The target is the leucine-responsive regulatory protein, an Lrp/AsnC family transcriptional regulator from Aeromonadales: MIDLDTSDLQLLCALRDDCRLSLRDLGEKCSLSAPAVSARIRRLEQAGVIRGYTVTLSDSAFALEVEALIYTKVRFNSIPDYLEYMRSSLAVSSCLKIADEYSYMAIASFKSISQLNNFAMYLEQNFGQSRISIILKKEFINRVPLNFENNCN

The starting binder is a nanobody, numbered sequentially along its chain: EVQLVESGGGLVQPGGSLRLSCAASGFKFNLATMSWVRQAPGKGLEWVATISADGIDIDYVDSVKGRFTISRDNAKKSLYLQMNSLRAEDTAVYYCAKIEGRSISGAYRGQGTLVTVSS

The two are predicted to dock like this:
């Protein structure tokens, strides 16, 4: 793991806010030349500090009308099958093992309450007791806590 | 090892029907979301239909809605595609796909079965 200097942190904060910025724009924000920005980005990618780039998408553009947190108390002997089912599901965006009585939590999106109900019933019949919390509003998500008191705060 | 073997393709006239089958082995079929995808000559893969593990949640690409029916028999580890009112543009190699990742490009597929719709 490489050490991150002040310029690396400034670059990461700029990319966190807008990863579509040009090398020139990033250089202006970070007081670096475009070649210096490019070299630093490559180094950060190779070191695994930058793990990738992606897009965020609107659920409504895909007719996804309901999103939920689905907690499952997965029976010990059912864990491999539960994970295989979750990996195969197109509805599930995240699947987390958590330190709780309900040992797994998934975040999933559906076109209807009926689809959510079918999914939850399948989980209860096959893997263990489930609890559903419907997400009413996403106040913010996917915000990386880059707390660099000297550079980003 | 995941194995998927498609069958039932052939030559058919426009307006005709075919029923495709897929025999699955090497995984717990009843836990898997399954899809049909197709590839027309010289084109990329196109998603056609998806069916959930329990068979209740089904979705289709708009171009086949009302004409194609996806189904599954978990006891026989088999996936089906009933294709009615076939059109020339349905000509493609059809693949049975086991969804494991987030995209059809990461899915396991068989060798495919050719469907040719022509007069």
């Amino acid at each position: 793991m490489i050490d991150l200097d002040t310029s690396d942190l400034q670059l990461l904060c700029a990319l966190r806010d807008d990863c579509r910025l040009s090398l020139r724009d990033l250089g202006e924000k970070c007081s670096l030349s475009a070649p210096a920005v490019s070299a630093r980005i490559r180094r950060l990618e190779q070191a695994g500090v930058i793990r990738g780039y992606t897009v965020t998408l609107s659920d409504s553009a895909f007719a996804l009308e309901v999103e939920a947190l689905i907690y499952t108390k997965v029976r010990f002997n059912s864990i491999p099958d539960y994970l295989e089912y979750m990996r195969s599901s197109l509805a599930v965006s995240s699947c987390l093992k958590i330190a709780d009585e309900y040992s797994y939590m998934a975040i999933a999106s559906f076109k209807s309450i009926s689809q959510l109900n079918n999914f939850a019933m399948y989980l209860e019949q096959n893997f263990g007791q489930s609890r559903i919390s419907i997400i009413l509003k996403k106040e913010f998500i996917n915000r990386v806590p880059l707390n660099f008191e000297n550079n980003c705060n | 090892e995941v194995q998927l073997v498609e069958s039932g393709g052939g030559l058919v006239q426009p307006g005709g029907s075919l029923r495709l089958s897929c025999a699955a082995s090497g995984f717990k079929f009843n836990l898997a979301t399954m899809s049909w995808v197709r590839q027309a000559p010289g084109k990329g893969l196109e998603w056609v239909a998806t069916i959930s593990a329990d068979g209740i949640d089904i979705d289709y690409v708009d171009s086949v809605k009302g004409r194609f029916t996806i189904s599954r028999d978990n006891a026989k580890k088999s996936l089906y595609l009933q294709m009615n009112s076939l059109r020339a543009e349905d000509t493609a190699v059809y693949y049975c796909a086991k969804i494991e990742g987030r995209s059809i490009s990461g899915a396991y597929r068989g060798q495919g079965t050719l469907v040719t719709v022509s007069s």

The site is largely helical. The binder's CDR1 loop meets target Asp81, Ser88, Leu90, Tyr122 and Phe127. CDR2 reaches target Tyr85, Lys111, Gln115 and Tyr122, while CDR3 lies against target Ser88 and Leu90.

Every structure and binding effect here is computed, not measured. Each mutant is compared with its parent, the best design so far.

## Position 54

Problem: Is changing binder aspartate 54 to asparagine an upgrade?

Solution: No, the prediction is more of a sidegrade, and the parent stays. Both versions of this CDR2 residue rest against target Tyr122. They are alike in shape, which suggests that the contact does not need a negative charge.

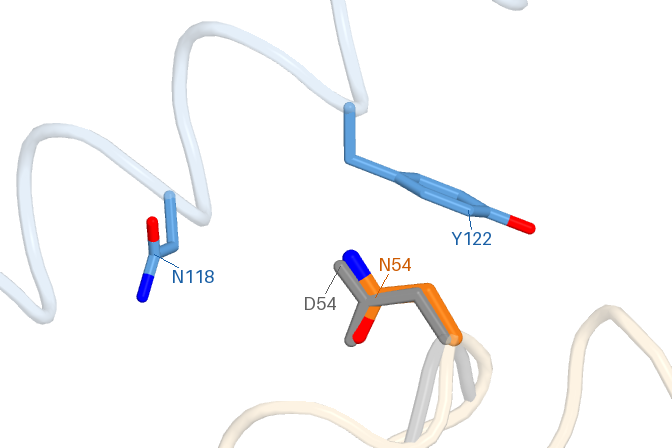
Binder aspartate 54 to asparagine, with the old side chain in gray, the new one in orange, and target Asn118 and Tyr122 in blue. Only one of the repeated predictions is pictured each time, with dashes for its possible hydrogen bonds; the text follows the consensus of the predictions, so the two can differ.

## Position 102

Problem: With arginine 102 changed to glycine, does the binder hold the target more tightly?

Solution: Seemingly yes, by prediction, and this mutant becomes the parent. In CDR3, the arginine has no stable partner on the target, and the glycine only grazes target Leu90. Binder Asp57 also loses its packing against target Gln115. These contacts do not explain the gain; perhaps shedding a long, charged side chain lets the loop settle more easily.

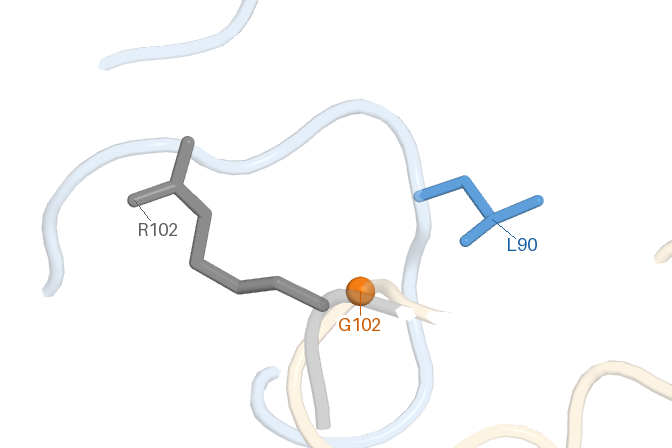
Binder arginine 102 to glycine, with target Leu90.

## Position 98

Problem: Is binding diminished by changing binder lysine 98 to asparagine?

Solution: Yes, predicted binding is greatly diminished, so the lysine stays. This CDR3 residue only brushes target Glu84, yet the mutant cannot be placed reliably on the target. So slight a contact hardly explains the loss. The lysine may support the loop's shape or offer a useful charge near an acidic surface.

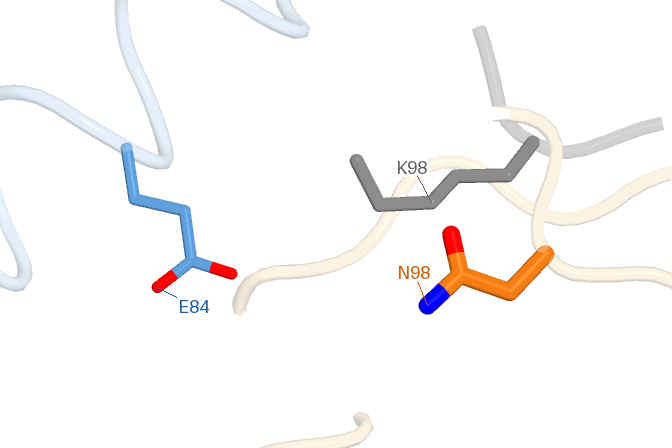
Binder lysine 98 to asparagine, with target Glu84.

## Threonine at position 30

Problem: Does changing binder asparagine 30 to threonine rate as positive, negative or null for affinity?

Solution: Null is the prediction, and the parent is kept. Either CDR1 residue hydrogen-bonds to target Tyr122 through its backbone, which plausibly makes these small polar side chains interchangeable.

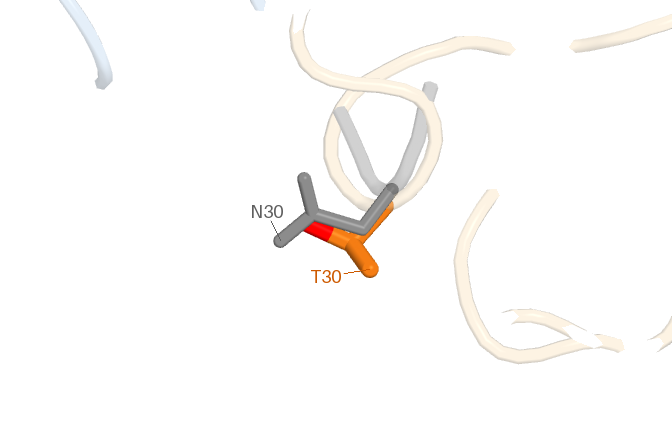
Binder asparagine 30 to threonine, with no target residue near enough to be drawn.

## Position 28

Problem: Is changing binder lysine 28 to histidine expected to increase affinity?

Solution: No, a decrease is expected, and the change is dropped. The CDR1 lysine lies against target Asp81 and forms a salt bridge with it. Histidine instead packs against target Glu84 and hydrogen-bonds to it. Being shorter and mostly uncharged, it apparently cannot make up for the lost ion pair.

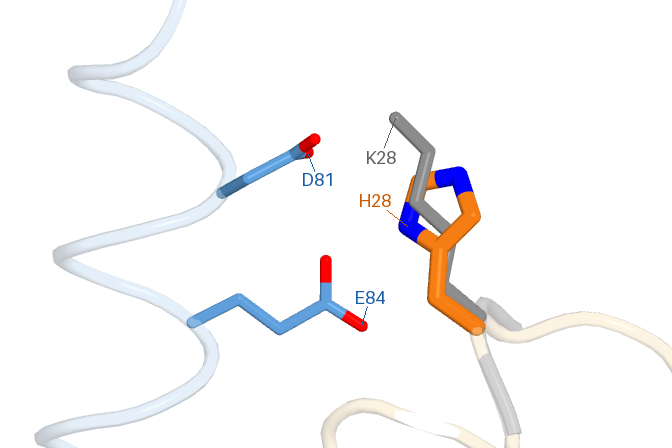
Binder lysine 28 to histidine, with target Asp81 and Glu84.

## Serine at position 53

Problem: Would changing alanine 53 to serine make the binder hold on more firmly?

Solution: No, far less firmly in the prediction, so alanine remains. Its methyl group, in CDR2, sits against target Tyr85, whereas the serine mutant has no dependable modelled placement. A hydroxyl may be costly to bury beside that ring without a hydrogen-bond partner.

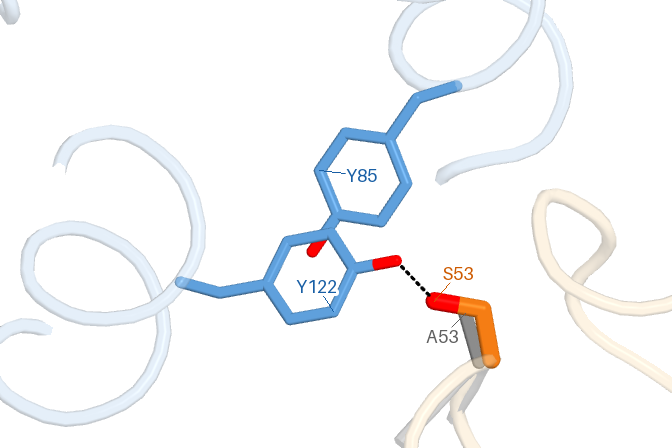
Binder alanine 53 to serine, with target Tyr85 and Tyr122.

## Position 57

Problem: Is changing binder aspartate 57 to serine an upgrade?

Solution: No, it is a predicted downgrade, and the parent stands. The CDR2 aspartate hydrogen-bonds to target Asn118, while serine only skims target Gln115. Elsewhere, binder Ile56 gains packing against target Asn118, and binder Gly102 gains a backbone hydrogen bond with target Arg87. These additions seem not to repay the loss of a longer, charged hydrogen-bond acceptor.

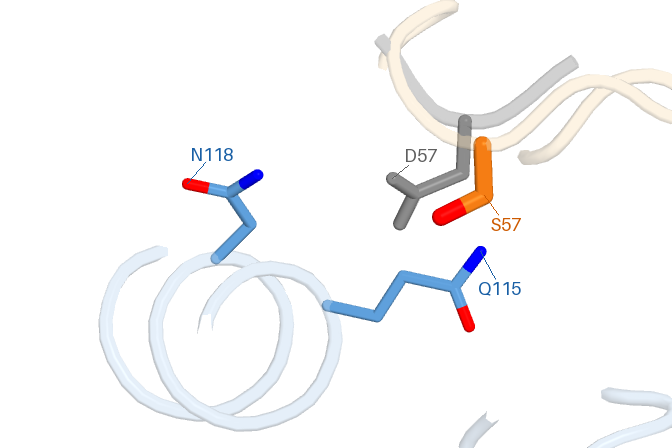
Binder aspartate 57 to serine, with target Gln115 and Asn118.

## Isoleucine at position 32

Problem: Does changing alanine 32 to isoleucine tighten the binder's grip?

Solution: Seemingly not; the modelled grip stays similar, and the change is not kept. In CDR1, alanine scarcely reaches target Ser88, while isoleucine packs against both Ser88 and Glu84. The backbone bond between binder Gly102 and target Arg87 also appears. Added contact need not help, perhaps because a purely nonpolar group is a poor match for these polar neighbours.

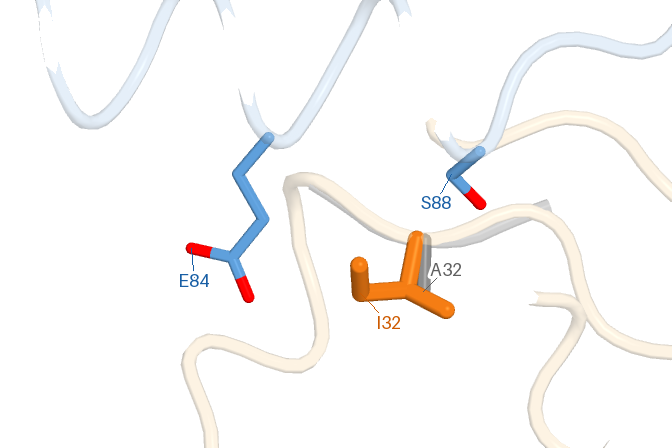
Binder alanine 32 to isoleucine, with target Glu84 and Ser88.

## Tyrosine at position 32

Problem: Is binding diminished by changing binder alanine 32 to tyrosine?

Solution: No, predicted binding is enhanced, and this mutant is the new parent. Where alanine hardly meets target Ser88, tyrosine lies against Ser88 and Glu84 and hydrogen-bonds to the glutamate. Binder Gly102 also gains its backbone bond with target Arg87. Isoleucine supplies that bond and similar packing without benefit, so the likely difference is tyrosine's bond to target Glu84, possibly helped by its flat ring.

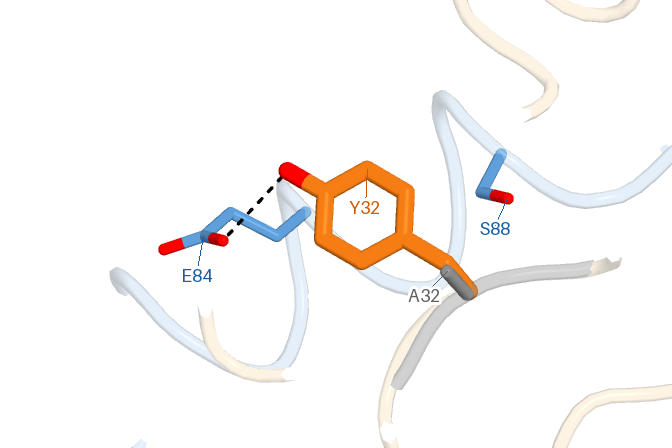
Binder alanine 32 to tyrosine, with target Glu84 and Ser88.

## Position 103

Problem: Is changing binder serine 103 to tryptophan positive, negative or null for affinity?

Solution: Negative, as computed, so serine stays. Both residues make only glancing contact from CDR3 to target Leu90, which leaves the decline unexplained. The large ring finds no new packing on the target and may disturb the loop.

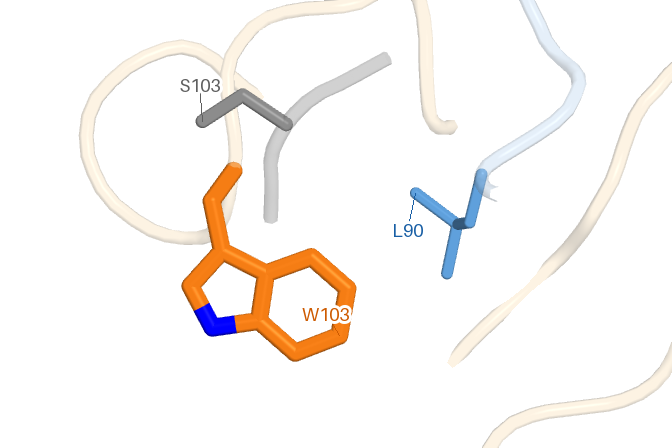
Binder serine 103 to tryptophan, with target Leu90.

## Tyrosine at position 30

Problem: Is changing binder asparagine 30 to tyrosine expected to increase affinity?

Solution: Yes, an increase is expected, and the change is carried forward. The backbone hydrogen bond to target Tyr122 survives, and the new side chain packs against target Asn126. Binder Ala53 also comes to rest against target Tyr122. The ring probably helps by covering surface that neither asparagine nor threonine reaches.

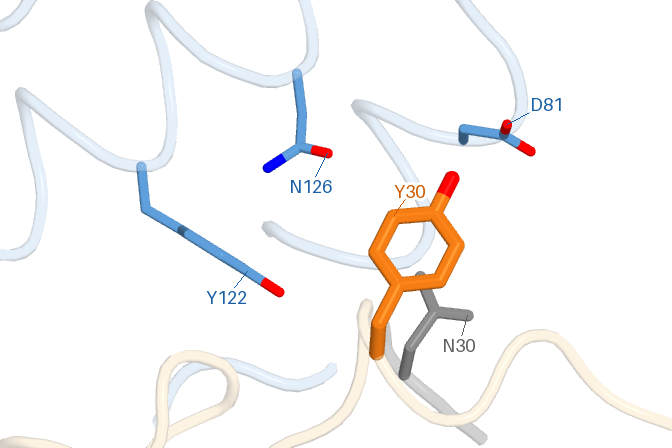
Binder asparagine 30 to tyrosine, with target Asp81, Tyr122 and Asn126.

## Position 101

Problem: Would changing glycine 101 to threonine give the binder a firmer hold?

Solution: No, the predicted hold is about as firm as before, and the parent remains. Either CDR3 residue just brushes target Arg87. Binder Thr33 loses its hydrogen bond to the backbone of target Ser88, and binder Ile99 loses its packing against target Leu90. The contacts do not show why these losses cost so little.

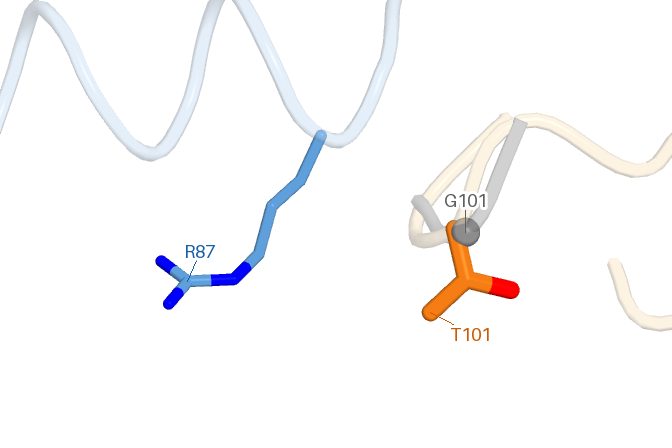
Binder glycine 101 to threonine, with target Arg87.

## Position 100

Problem: Is changing binder glutamate 100 to glycine an upgrade?

Solution: No, it is a computed sidegrade and is not adopted. With or without its side chain, this CDR3 residue only grazes target Arg87 and Ser88. The glutamate forms no salt bridge with that arginine, so there is presumably little to lose.

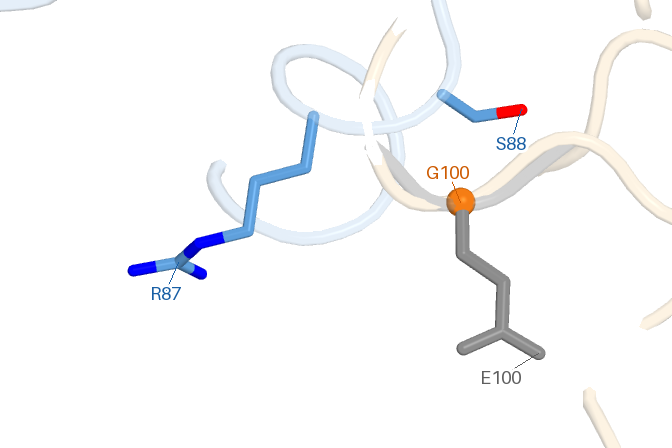
Binder glutamate 100 to glycine, with target Arg87 and Ser88.

## Position 31

Problem: Does the binder hold on more tightly after changing leucine 31 to valine?

Solution: Seemingly not; its predicted grip is similar, and leucine stays. Both CDR1 residues pack against target Asp81, Glu84 and Phe127, and valine adds Tyr85. New hydrogen bonds join binder Tyr30 to target Asp81, binder Asn74 to target Tyr122, and the backbones of binder Gly101 and target Arg87. However, binder Ile99 no longer packs against target Leu90, so the gains and the loss may cancel.

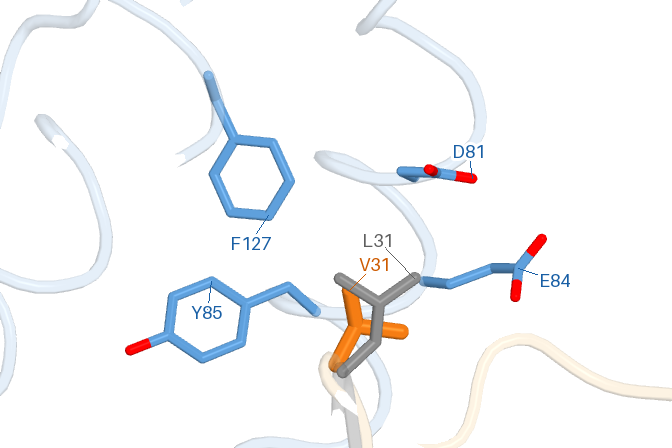
Binder leucine 31 to valine, with target Asp81, Glu84, Tyr85 and Phe127.

## Position 99

Problem: Does changing binder isoleucine 99 to threonine diminish binding?

Solution: Yes, modelled binding is diminished, and the parent is retained. The CDR3 isoleucine bonds through its backbone to target Ser88 and leans on target Leu90. Threonine hydrogen-bonds to the serine's backbone and side chain but gives up the leucine contact. Nonpolar bulk appears to be worth more here than these polar bonds.

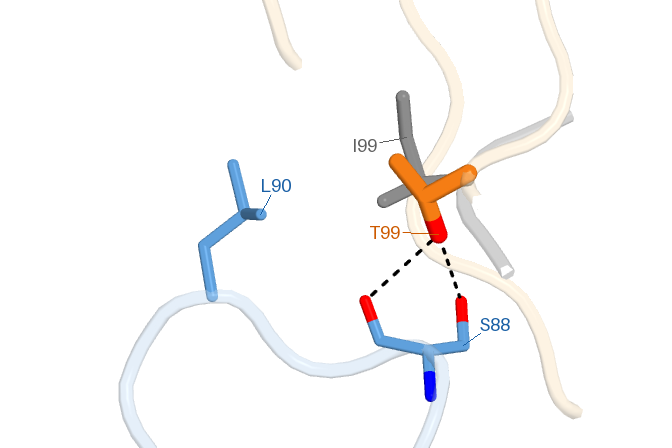
Binder isoleucine 99 to threonine, with target Ser88 and Leu90.

## Glycine at position 53

Problem: Does changing binder alanine 53 to glycine rate as positive, negative or null for affinity?

Solution: Strongly negative, by prediction, so alanine is kept. In this parent it nestles against target Tyr85 and Tyr122, whereas glycine retains only a faint contact with Tyr122. Removing the methyl probably leaves a gap and loosens the loop. Together with the serine mutant, this points to a snug space suited to a small nonpolar group.

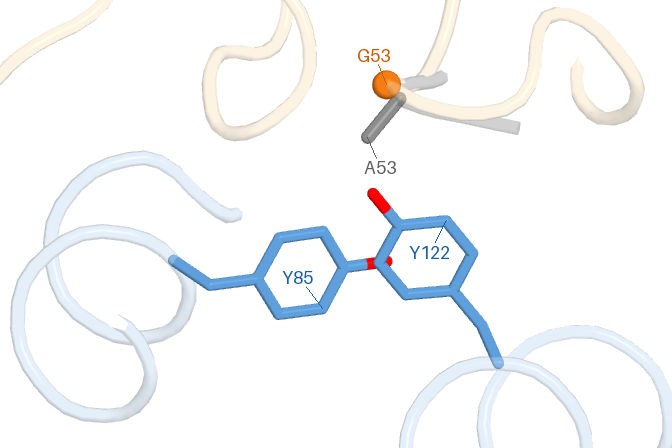
Binder alanine 53 to glycine, with target Tyr85 and Tyr122.

## The resulting design

The best design overall is: EVQLVESGGGLVQPGGSLRLSCAASGFKFYLYTMSWVRQAPGKGLEWVATISADGIDIDYVDSVKGRFTISRDNAKKSLYLQMNSLRAEDTAVYYCAKIEGGSISGAYRGQGTLVTVSS

It combines arginine 102 to glycine, alanine 32 to tyrosine and asparagine 30 to tyrosine. It is predicted to bind far better than the starting nanobody, and its interface is modelled with confidence.

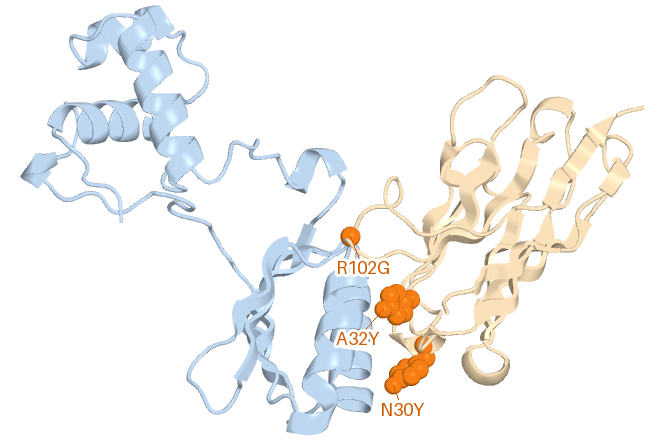
The whole final complex, with the target in pale blue, the binder in pale orange, and the side chains that differ from the start as orange spheres.

## What this target wants

In the binder's CDR1, the predictions favor a positive Lys28 opposite target Asp81, an aromatic Tyr30 against target Asn126, and Tyr32 to both pack against and hydrogen-bond with target Glu84. Position 31 accepts leucine or valine beside target Phe127.

In CDR2, they favor a small, nonpolar Ala53 against target Tyr85 and Tyr122, and Asp57 as a hydrogen-bond partner for target Asn118. In CDR3, they favor a hydrophobic Ile99 on target Leu90, lysine at 98, and glycine over arginine at 102. Binder Thr33 bonds to target Ser88 and binder Asp59 pairs with target Lys111, though no mutant tests either position.

The predictions argue most strongly against serine or glycine at binder position 53 and asparagine at 98. They also disfavor histidine at 28, serine at 57, threonine at 99 and tryptophan at 103. Extra bulk seems to pay only where it reaches the target and suits the chemistry it meets.